# Minibinder mutations against single-stranded DNA-binding protein

The target was single-stranded DNA-binding protein from Bacteroidales.

Target sequence: MPSINKVILLGHVGKEPDIRYVDQGVCVAQVRLATNEPGYTLANGTQVPERTEWHNVIFWRKLAETVEKYVHTGDAIYVEGKIQSRSYDDKQGITRYITEIWAEDLKLFSSKKDTAPTNG

Starting binder: GRLTDRDIDRALRAAARGDEQEMLQFIYPVFGIDWDQDDPSRRRLRPSENPENQRLWRRFLRRLRRENPALYREFFGR

The two are predicted to dock like this:
Amino acid sequence: MPSINKVILLGHVGKEPDIRYVDQGVCVAQVRLATNEPGYTLANGTQVPERTEWHNVIFWRKLAETVEKYVHTGDAIYVEGKIQSRSYDDKQGITRYITEIWAEDLKLFSSKKDTAPTNG
Amino acid sequence: GRLTDRDIDRALRAAARGDEQEMLQFIYPVFGIDWDQDDPSRRRLRPSENPENQRLWRRFLRRLRRENPALYREFFGR
Repeated sequence: MPSINKVILLGHVGKEPDIRYVDQGVCVAQVRLATNEPGYTLANGTQVPERTEWHNVIFWRKLAETVEKYVHTGDAIYVEGKIQSRSYDDKQGITRYITEIWAEDLKLFSSKKDTAPTNG
Repeated sequence: GRLTDRDIDRALRAAARGDEQEMLQFIYPVFGIDWDQDDPSRRRLRPSENPENQRLWRRFLRRLRRENPALYREFFGR
């Protein structure tokens, strides 16, 4: 039976990307990406507040280098990828489980005068 | 779960097929990184201080260097 693991996000970068290197040059970047459901008012006058969901998006190699060069706090970006789960032991030896999105495609949007190549 | 020798074997099989992203998927947990607690001045990603992760990282690098030296040079060292 085939399966699908696909995530599509359009959101805004919450803080400067965290850029790391493994040994000789394999780049990995982490982006905190916010997606927002706007608030609205019901017919009876009740206000429904906006909701923000935060995503941890991981970029490798060429995409990570694009993030390092062109992606900054507040930027809008479009990401396609897949959900990946991992674990690690924290300082107290407790196993923690983390869900991340491994990016497979990144689209940048113009901001004032900046234009970046699309990597896919 | 925990990262195991099975995960390293999967990473090595992915490397042998040329599937670099899958190789990274299986080896990435060795680093045990918590991006929320990171020190932003640390630009180098290293295996966690967990002794098992350190052992698994060394095993992976040793076998990758032997079994796929071109990929080892490209990704992890000279």

All structures and changes in binding were computed, not measured.

## L to V at position 24, N to D at 50, F to V at 75

In the starting binder, L24 in helix 2 lay against target W60 and W102, loop residue N50 hydrogen-bonded to target D89, and F75 in helix 4 covered target V26 and R61. The predicted consequence of the mutations was weakened binding. V24 kept both tryptophans, but D50 lost target D89, perhaps through charge repulsion, and the shorter V75 no longer reached target V26. The starting binder remained the baseline.

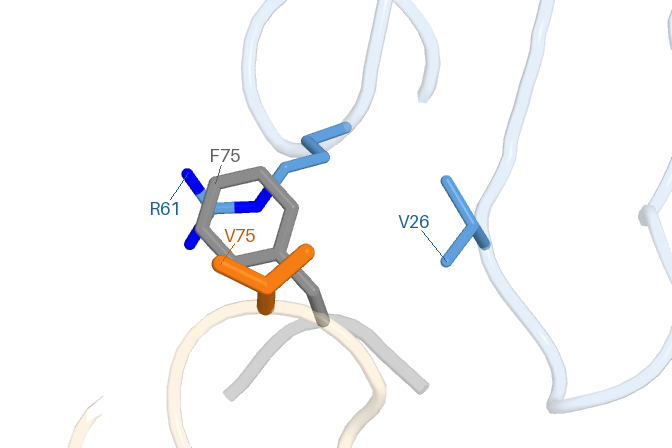
F to V at position 75 near target V26 and R61, with the old binder overlaid on the new pose (old side chain gray, new orange, target residues blue). Throughout, dashed lines are the polar contacts of just the one model drawn; some don't hold up in repeat predictions, and the text doesn't count them.

## L to Y at position 24, R to Y at 44, E to D at 49

Binder L24 touched the two target tryptophans. In the loop, R44 formed a salt bridge with target D23, while E49 had no stable partner. These mutations made for a better predicted binder. Y24 retained target W60 and W102, Y44 settled against target Y21 and Q24, and D49 stayed free. Pairing aromatic rings at either site may have helped. This mutant became the baseline.

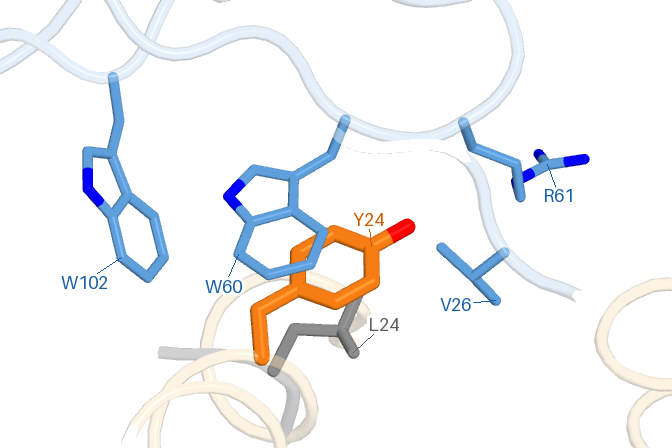
L to Y at position 24, with target V26, W60, R61 and W102.

## Y to F at position 24, F to L at 31, F to H at 75

Binder Y24 met the target tryptophans, F31 in helix 2 covered target V22 and D23, and F75 touched target V26 and R61. With these mutations, predicted binding was greatly weakened. F24 gained neighbors, but L31 traded target D23 for W60, and H75 lost a backbone hydrogen bond to target V26. Those losses, or the missing tyrosine hydroxyl, could have contributed.

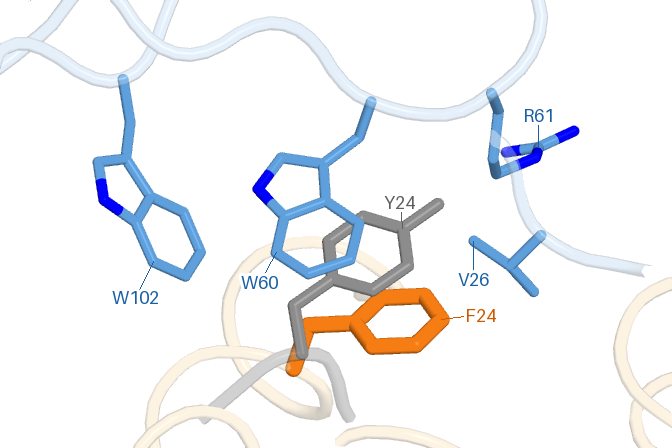
Y to F at position 24, with target V26, W60, R61 and W102.

## Y to D at position 24, I to M at 33, F to L at 75

Binder Y24 and F75 lay on the target's tryptophans and its V26 and R61, respectively, while I33 made a backbone hydrogen bond to target R86. The computed result was much weaker binding, with no reliable placement on the target. Burying aspartate against tryptophans was a plausible cost.

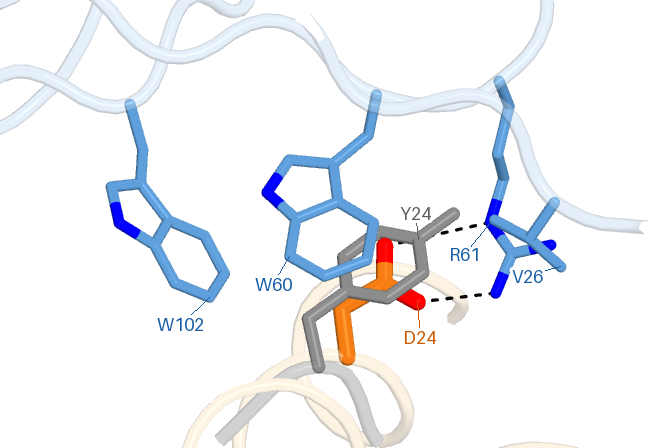
Y to D at position 24, with target V26, W60, R61 and W102.

## P to N at position 29, R to Y at 43, F to L at 75

Binder P29 had no lasting contact, loop residue R43 touched target I19 and Y21 and formed a salt bridge with E68, and F75 covered target V26 and R61. The mutant was a better binder in the prediction. Y43 rested against all three of arginine's partners, keeping the backbone bond to target Y21 and hydrogen-bonding to E68. L75 preserved phenylalanine's contacts with less bulk, and N29 remained unengaged. A better fit at 43 or 75 was possible, and all three mutations entered the baseline.

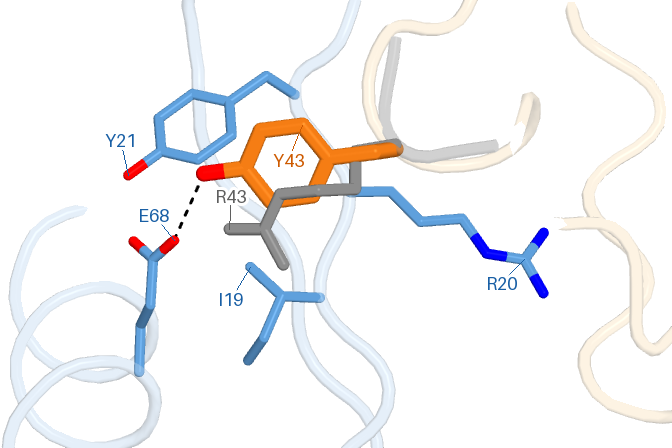
R to Y at position 43, with target I19, R20, Y21 and E68.

## D to E at position 34, R to S at 42, L to R at 71

Binder D34 grazed target R20 and Y88, R42 sat near the like-charged target R20, and L71 brushed target R61. Once these were mutated, modelled binding weakened. E34 reached target Y88 and S42 hydrogen-bonded to target R20, but R71 brought positive charge beside target R61, possibly outweighing both gains.

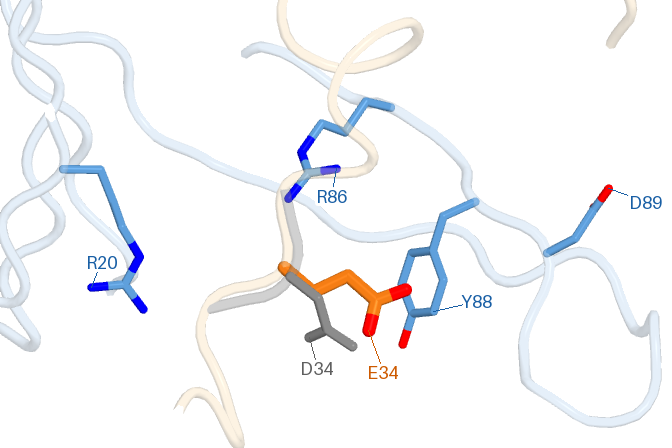
D to E at position 34, with target R20, R86, Y88 and D89.

## R to P at position 2, D to L at 38, Y to R at 43

Binder R2 and D38 lacked stable partners, whereas Y43 engaged target I19, Y21 and E68. The predicted consequence was essentially preserved binding. R43 restored the salt bridge to target E68, L38 met target R20, and P2 stayed free. Either residue thus seemed workable at 43, although L38 could have masked a loss. The baseline was retained.

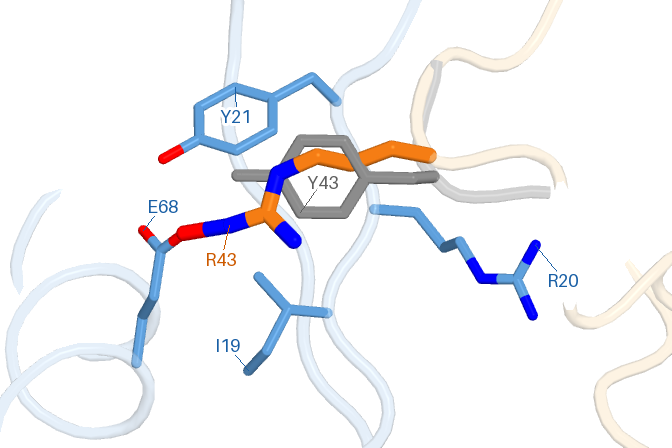
Y to R at position 43, with target I19, R20, Y21 and E68.

## R to P at position 2, Q to R at 25, G to A at 32

Binder Q25 skimmed target Q84 and W102, while R2 and G32 held no steady contacts. The mutations made for a far worse predicted binder. R25 hydrogen-bonded to target Q84, but the binder shifted and its W35 left target D18, R20 and V28. The longer arginine or the loss of a flexible glycine may have displaced the loop.

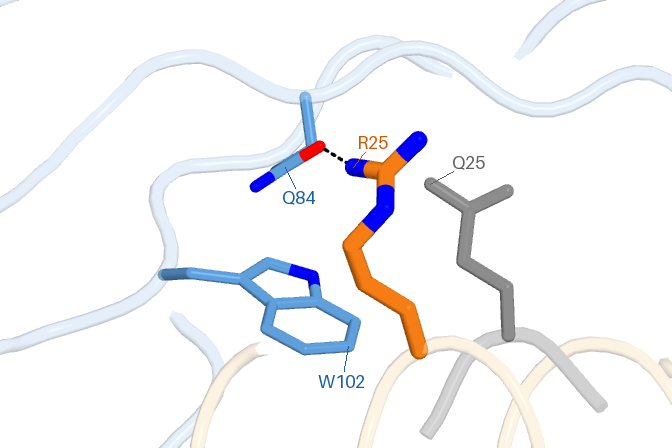
Q to R at position 25, with target Q84 and W102.

## I to T at position 33, Y to W at 43, E to Y at 74

Binder I33 lightly touched target V28 and R86, Y43 bonded to target Y21 and E68, and E74 paired with target R61. With these mutations, expected binding fell sharply, and no dependable bound arrangement emerged. Removing the hydroxyl at 43 and the charge at 74 might have cost two polar anchors.

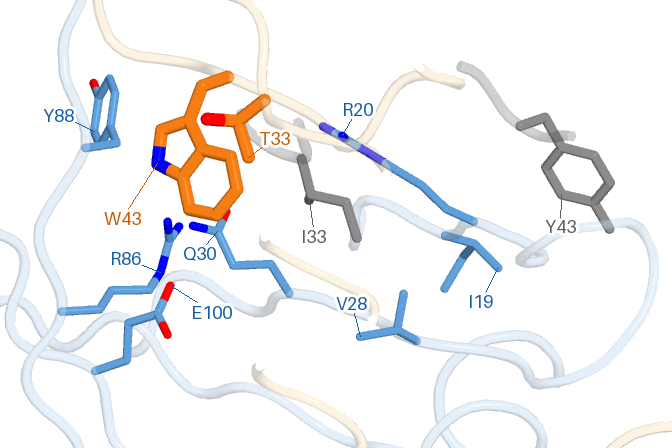
Y to W at position 43 and I to T at 33, overlaid on the earlier pose near target I19, R20, V28 and R86.

## D to E at position 34, Y to E at 44, F to M at 76

Binder D34 brushed target R20 and Y88, Y44 leaned on target Y21, and F76 covered target G25 and V26. The modelled effect was weaker binding. E34 reached target Y88, but E44 only grazed target Y21 and Q24, and M76 exchanged target V26 for D23. Reduced aromatic packing was a possible cause.

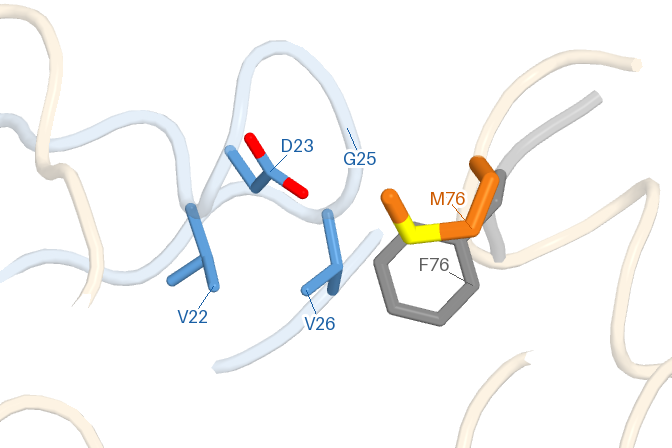
F to M at position 76, with target V22, D23, G25 and V26.

## Y to R at position 24, L to F at 71, L to K at 75

Binder Y24, L71 and L75 all bordered target R61, with Y24 also on the target tryptophans and L75 on target V26. The mutant was predicted to be a much worse binder and could not be placed with confidence. Two new positive charges probably suited neither the hydrophobic surface nor target R61.

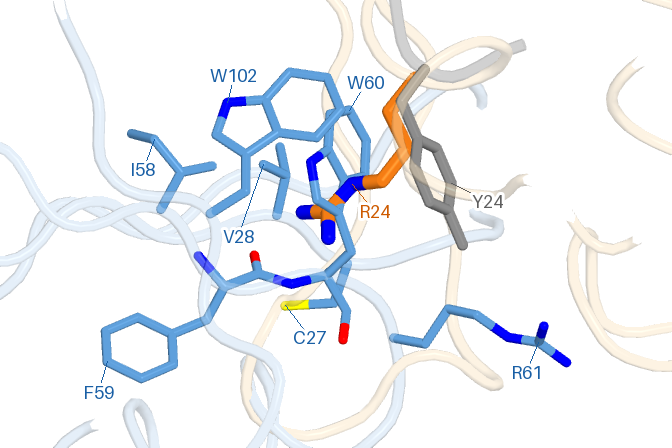
Y to R at position 24, overlaid on the earlier pose near target W60, R61 and W102.

## E to Y at position 20, Q to F at 21, L to N at 75

Binder E20 formed a salt bridge with target R61, Q21 hydrogen-bonded to target Q84, and L75 nestled against target V26 and R61. When they were replaced, computed binding declined. F21 lay against target Q84 and W102, but Y20 found no partner and N75 kept only its backbone bond to target V26. The lost charge pairing and leucine packing likely outweighed the new aromatic contact.

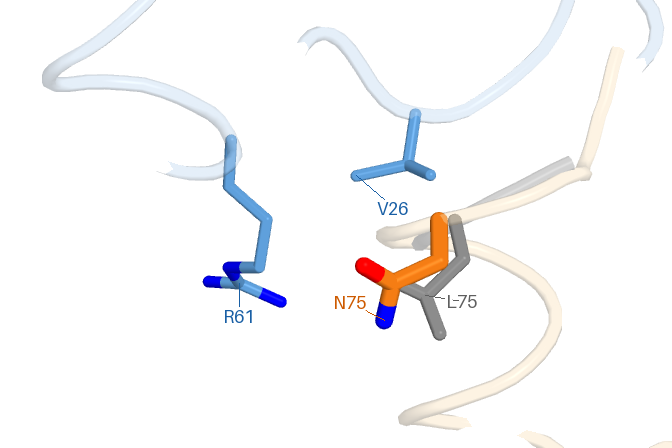
L to N at position 75, with target V26 and R61.

## Y to L at position 24, Y to E at 44, L to G at 61

Binder Y24 spanned target W60, R61 and W102, Y44 met target Y21, and L61 in helix 3 grazed target D23. Weakened binding was the predicted result. L24 lost target R61, and E44 gave up target Y21 for hydrogen bonds to the backbone of D23 and Q24. Binder L45 and W57 also lost their bonds to target D23, perhaps because glycine loosened helix 3.

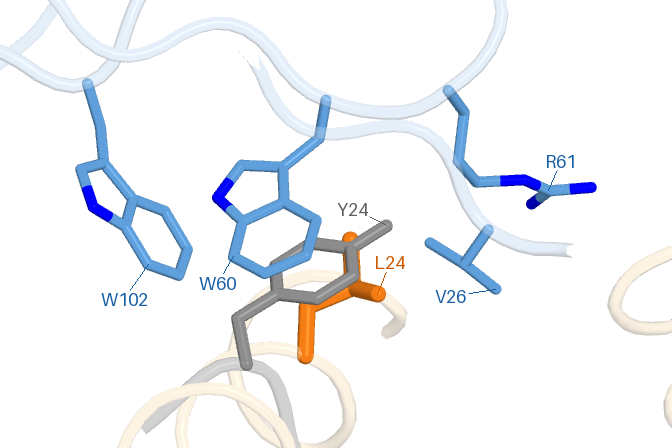
Y to L at position 24, with target V26, W60, R61 and W102.

## Q to I at position 37, L to F at 71, L to F at 75

Binder Q37 and L71 skimmed target R20 and R61, respectively, while L75 rested on target V26 and R61. These mutations made for a far worse modelled binder. I37 stayed marginal, F71 lost contact, and F75 kept its packing without the backbone bond to target V26. Two nearby rings may have crowded helix 4, though the contacts hardly explained so large a drop.

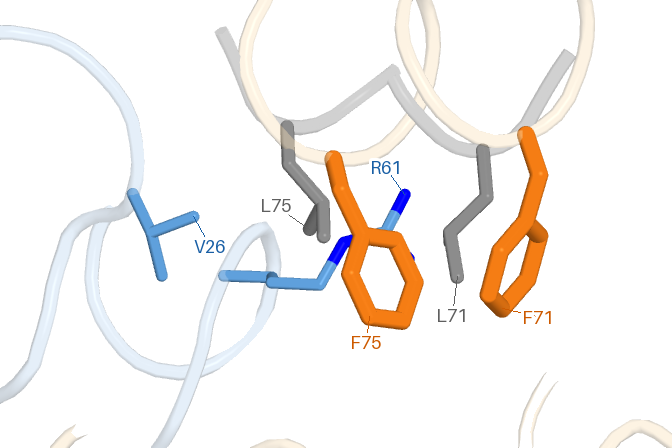
L to F at positions 75 and 71, with target V26 and R61.

## Y to G at position 24, R to S at 42, Y to R at 44

Binder Y24 covered target W60, R61 and W102, R42 sat near target R20, and Y44 touched target Y21. After mutation, predicted binding was weakened. G24 scarcely reached the tryptophans, S42 had no partner, and R44 only brushed target Y21 and D23. Binder Y28 also lost target W60, suggesting looser aromatic packing overall.

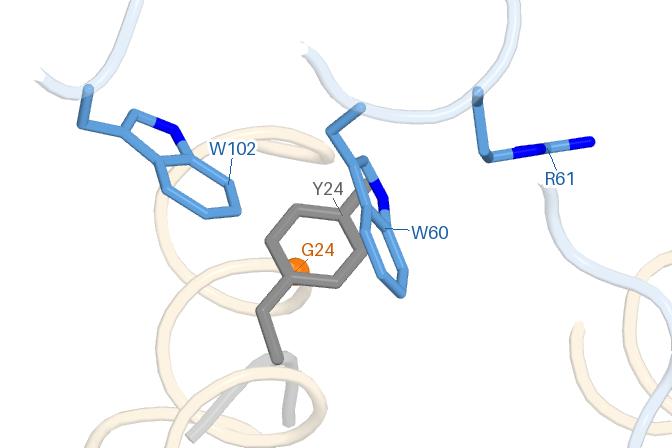
Y to G at position 24, with target W60, R61 and W102.

## Y to W at position 28, F to W at 31, L to N at 45

Binder Y28 contacted target W60, R86, E100 and W102, F31 covered target V22 and D23, and L45 paired its backbone with target Y21 and D23. The computed consequence was greatly weakened binding. Both new tryptophans kept most of those contacts, but the binder shifted, N45 disengaged, and binder W35 left target R20, V28 and A29. Larger rings or lost backbone pairing could have driven the shift.

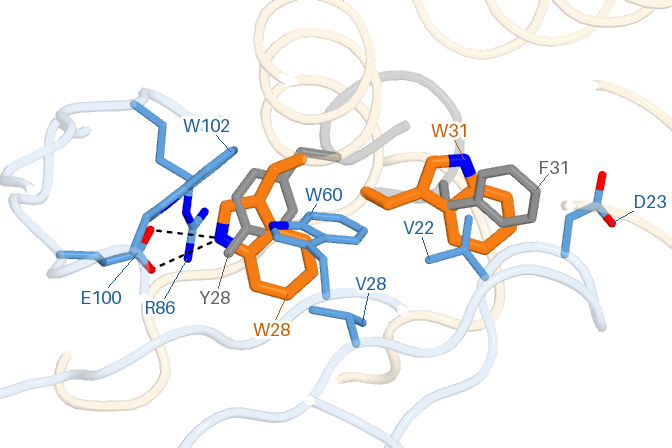
Y to W at position 28 and F to W at 31, with target V22, D23, W60, R86, E100 and W102.

## The resulting design and the target's preferences

The best design combined L to Y at position 24, P to N at 29, R to Y at 43 and 44, E to D at 49, and F to L at 75. Its predicted binding was far better than the starting binder's.

Final binder: GRLTDRDIDRALRAAARGDEQEMYQFIYNVFGIDWDQDDPSRYYLRPSDNPENQRLWRRFLRRLRRENPALYRELFGR

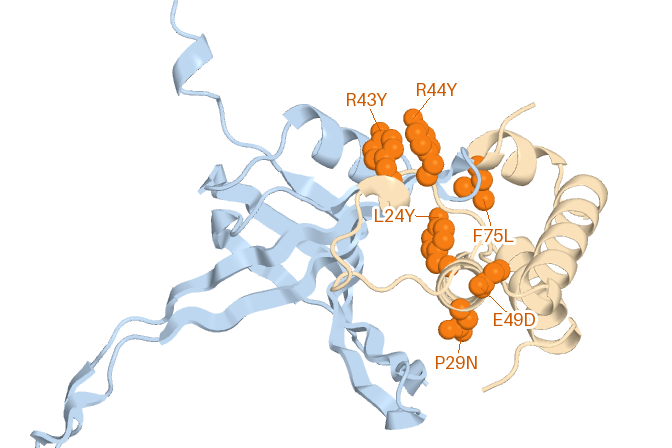
The final complex, with the target pale blue, the binder pale orange and side chains changed from the start as orange spheres.

No mutation was tested alone, so individual preferences remained inferences. The predictions favored tyrosines at binder positions 24 and 28 against target W60 and W102, F31 over target V22, and W35 seated by target R20 and V28. In the binder's loop, they favored Y44 against target Y21 and backbone pairing through 43 and 45, with tyrosine or arginine at 43 reaching target E68. Around target V26 and R61, they favored binder L75 and F76, alongside acidic residues at 20 and 74.

They disfavored mutants with charged or very small residues at binder position 24, polar residues at 75, added positive charge near target R61, or extra bulk at 28 and 31 or at 71 and 75. New contacts did not make up for a shift that pulled binder W35 from its seat.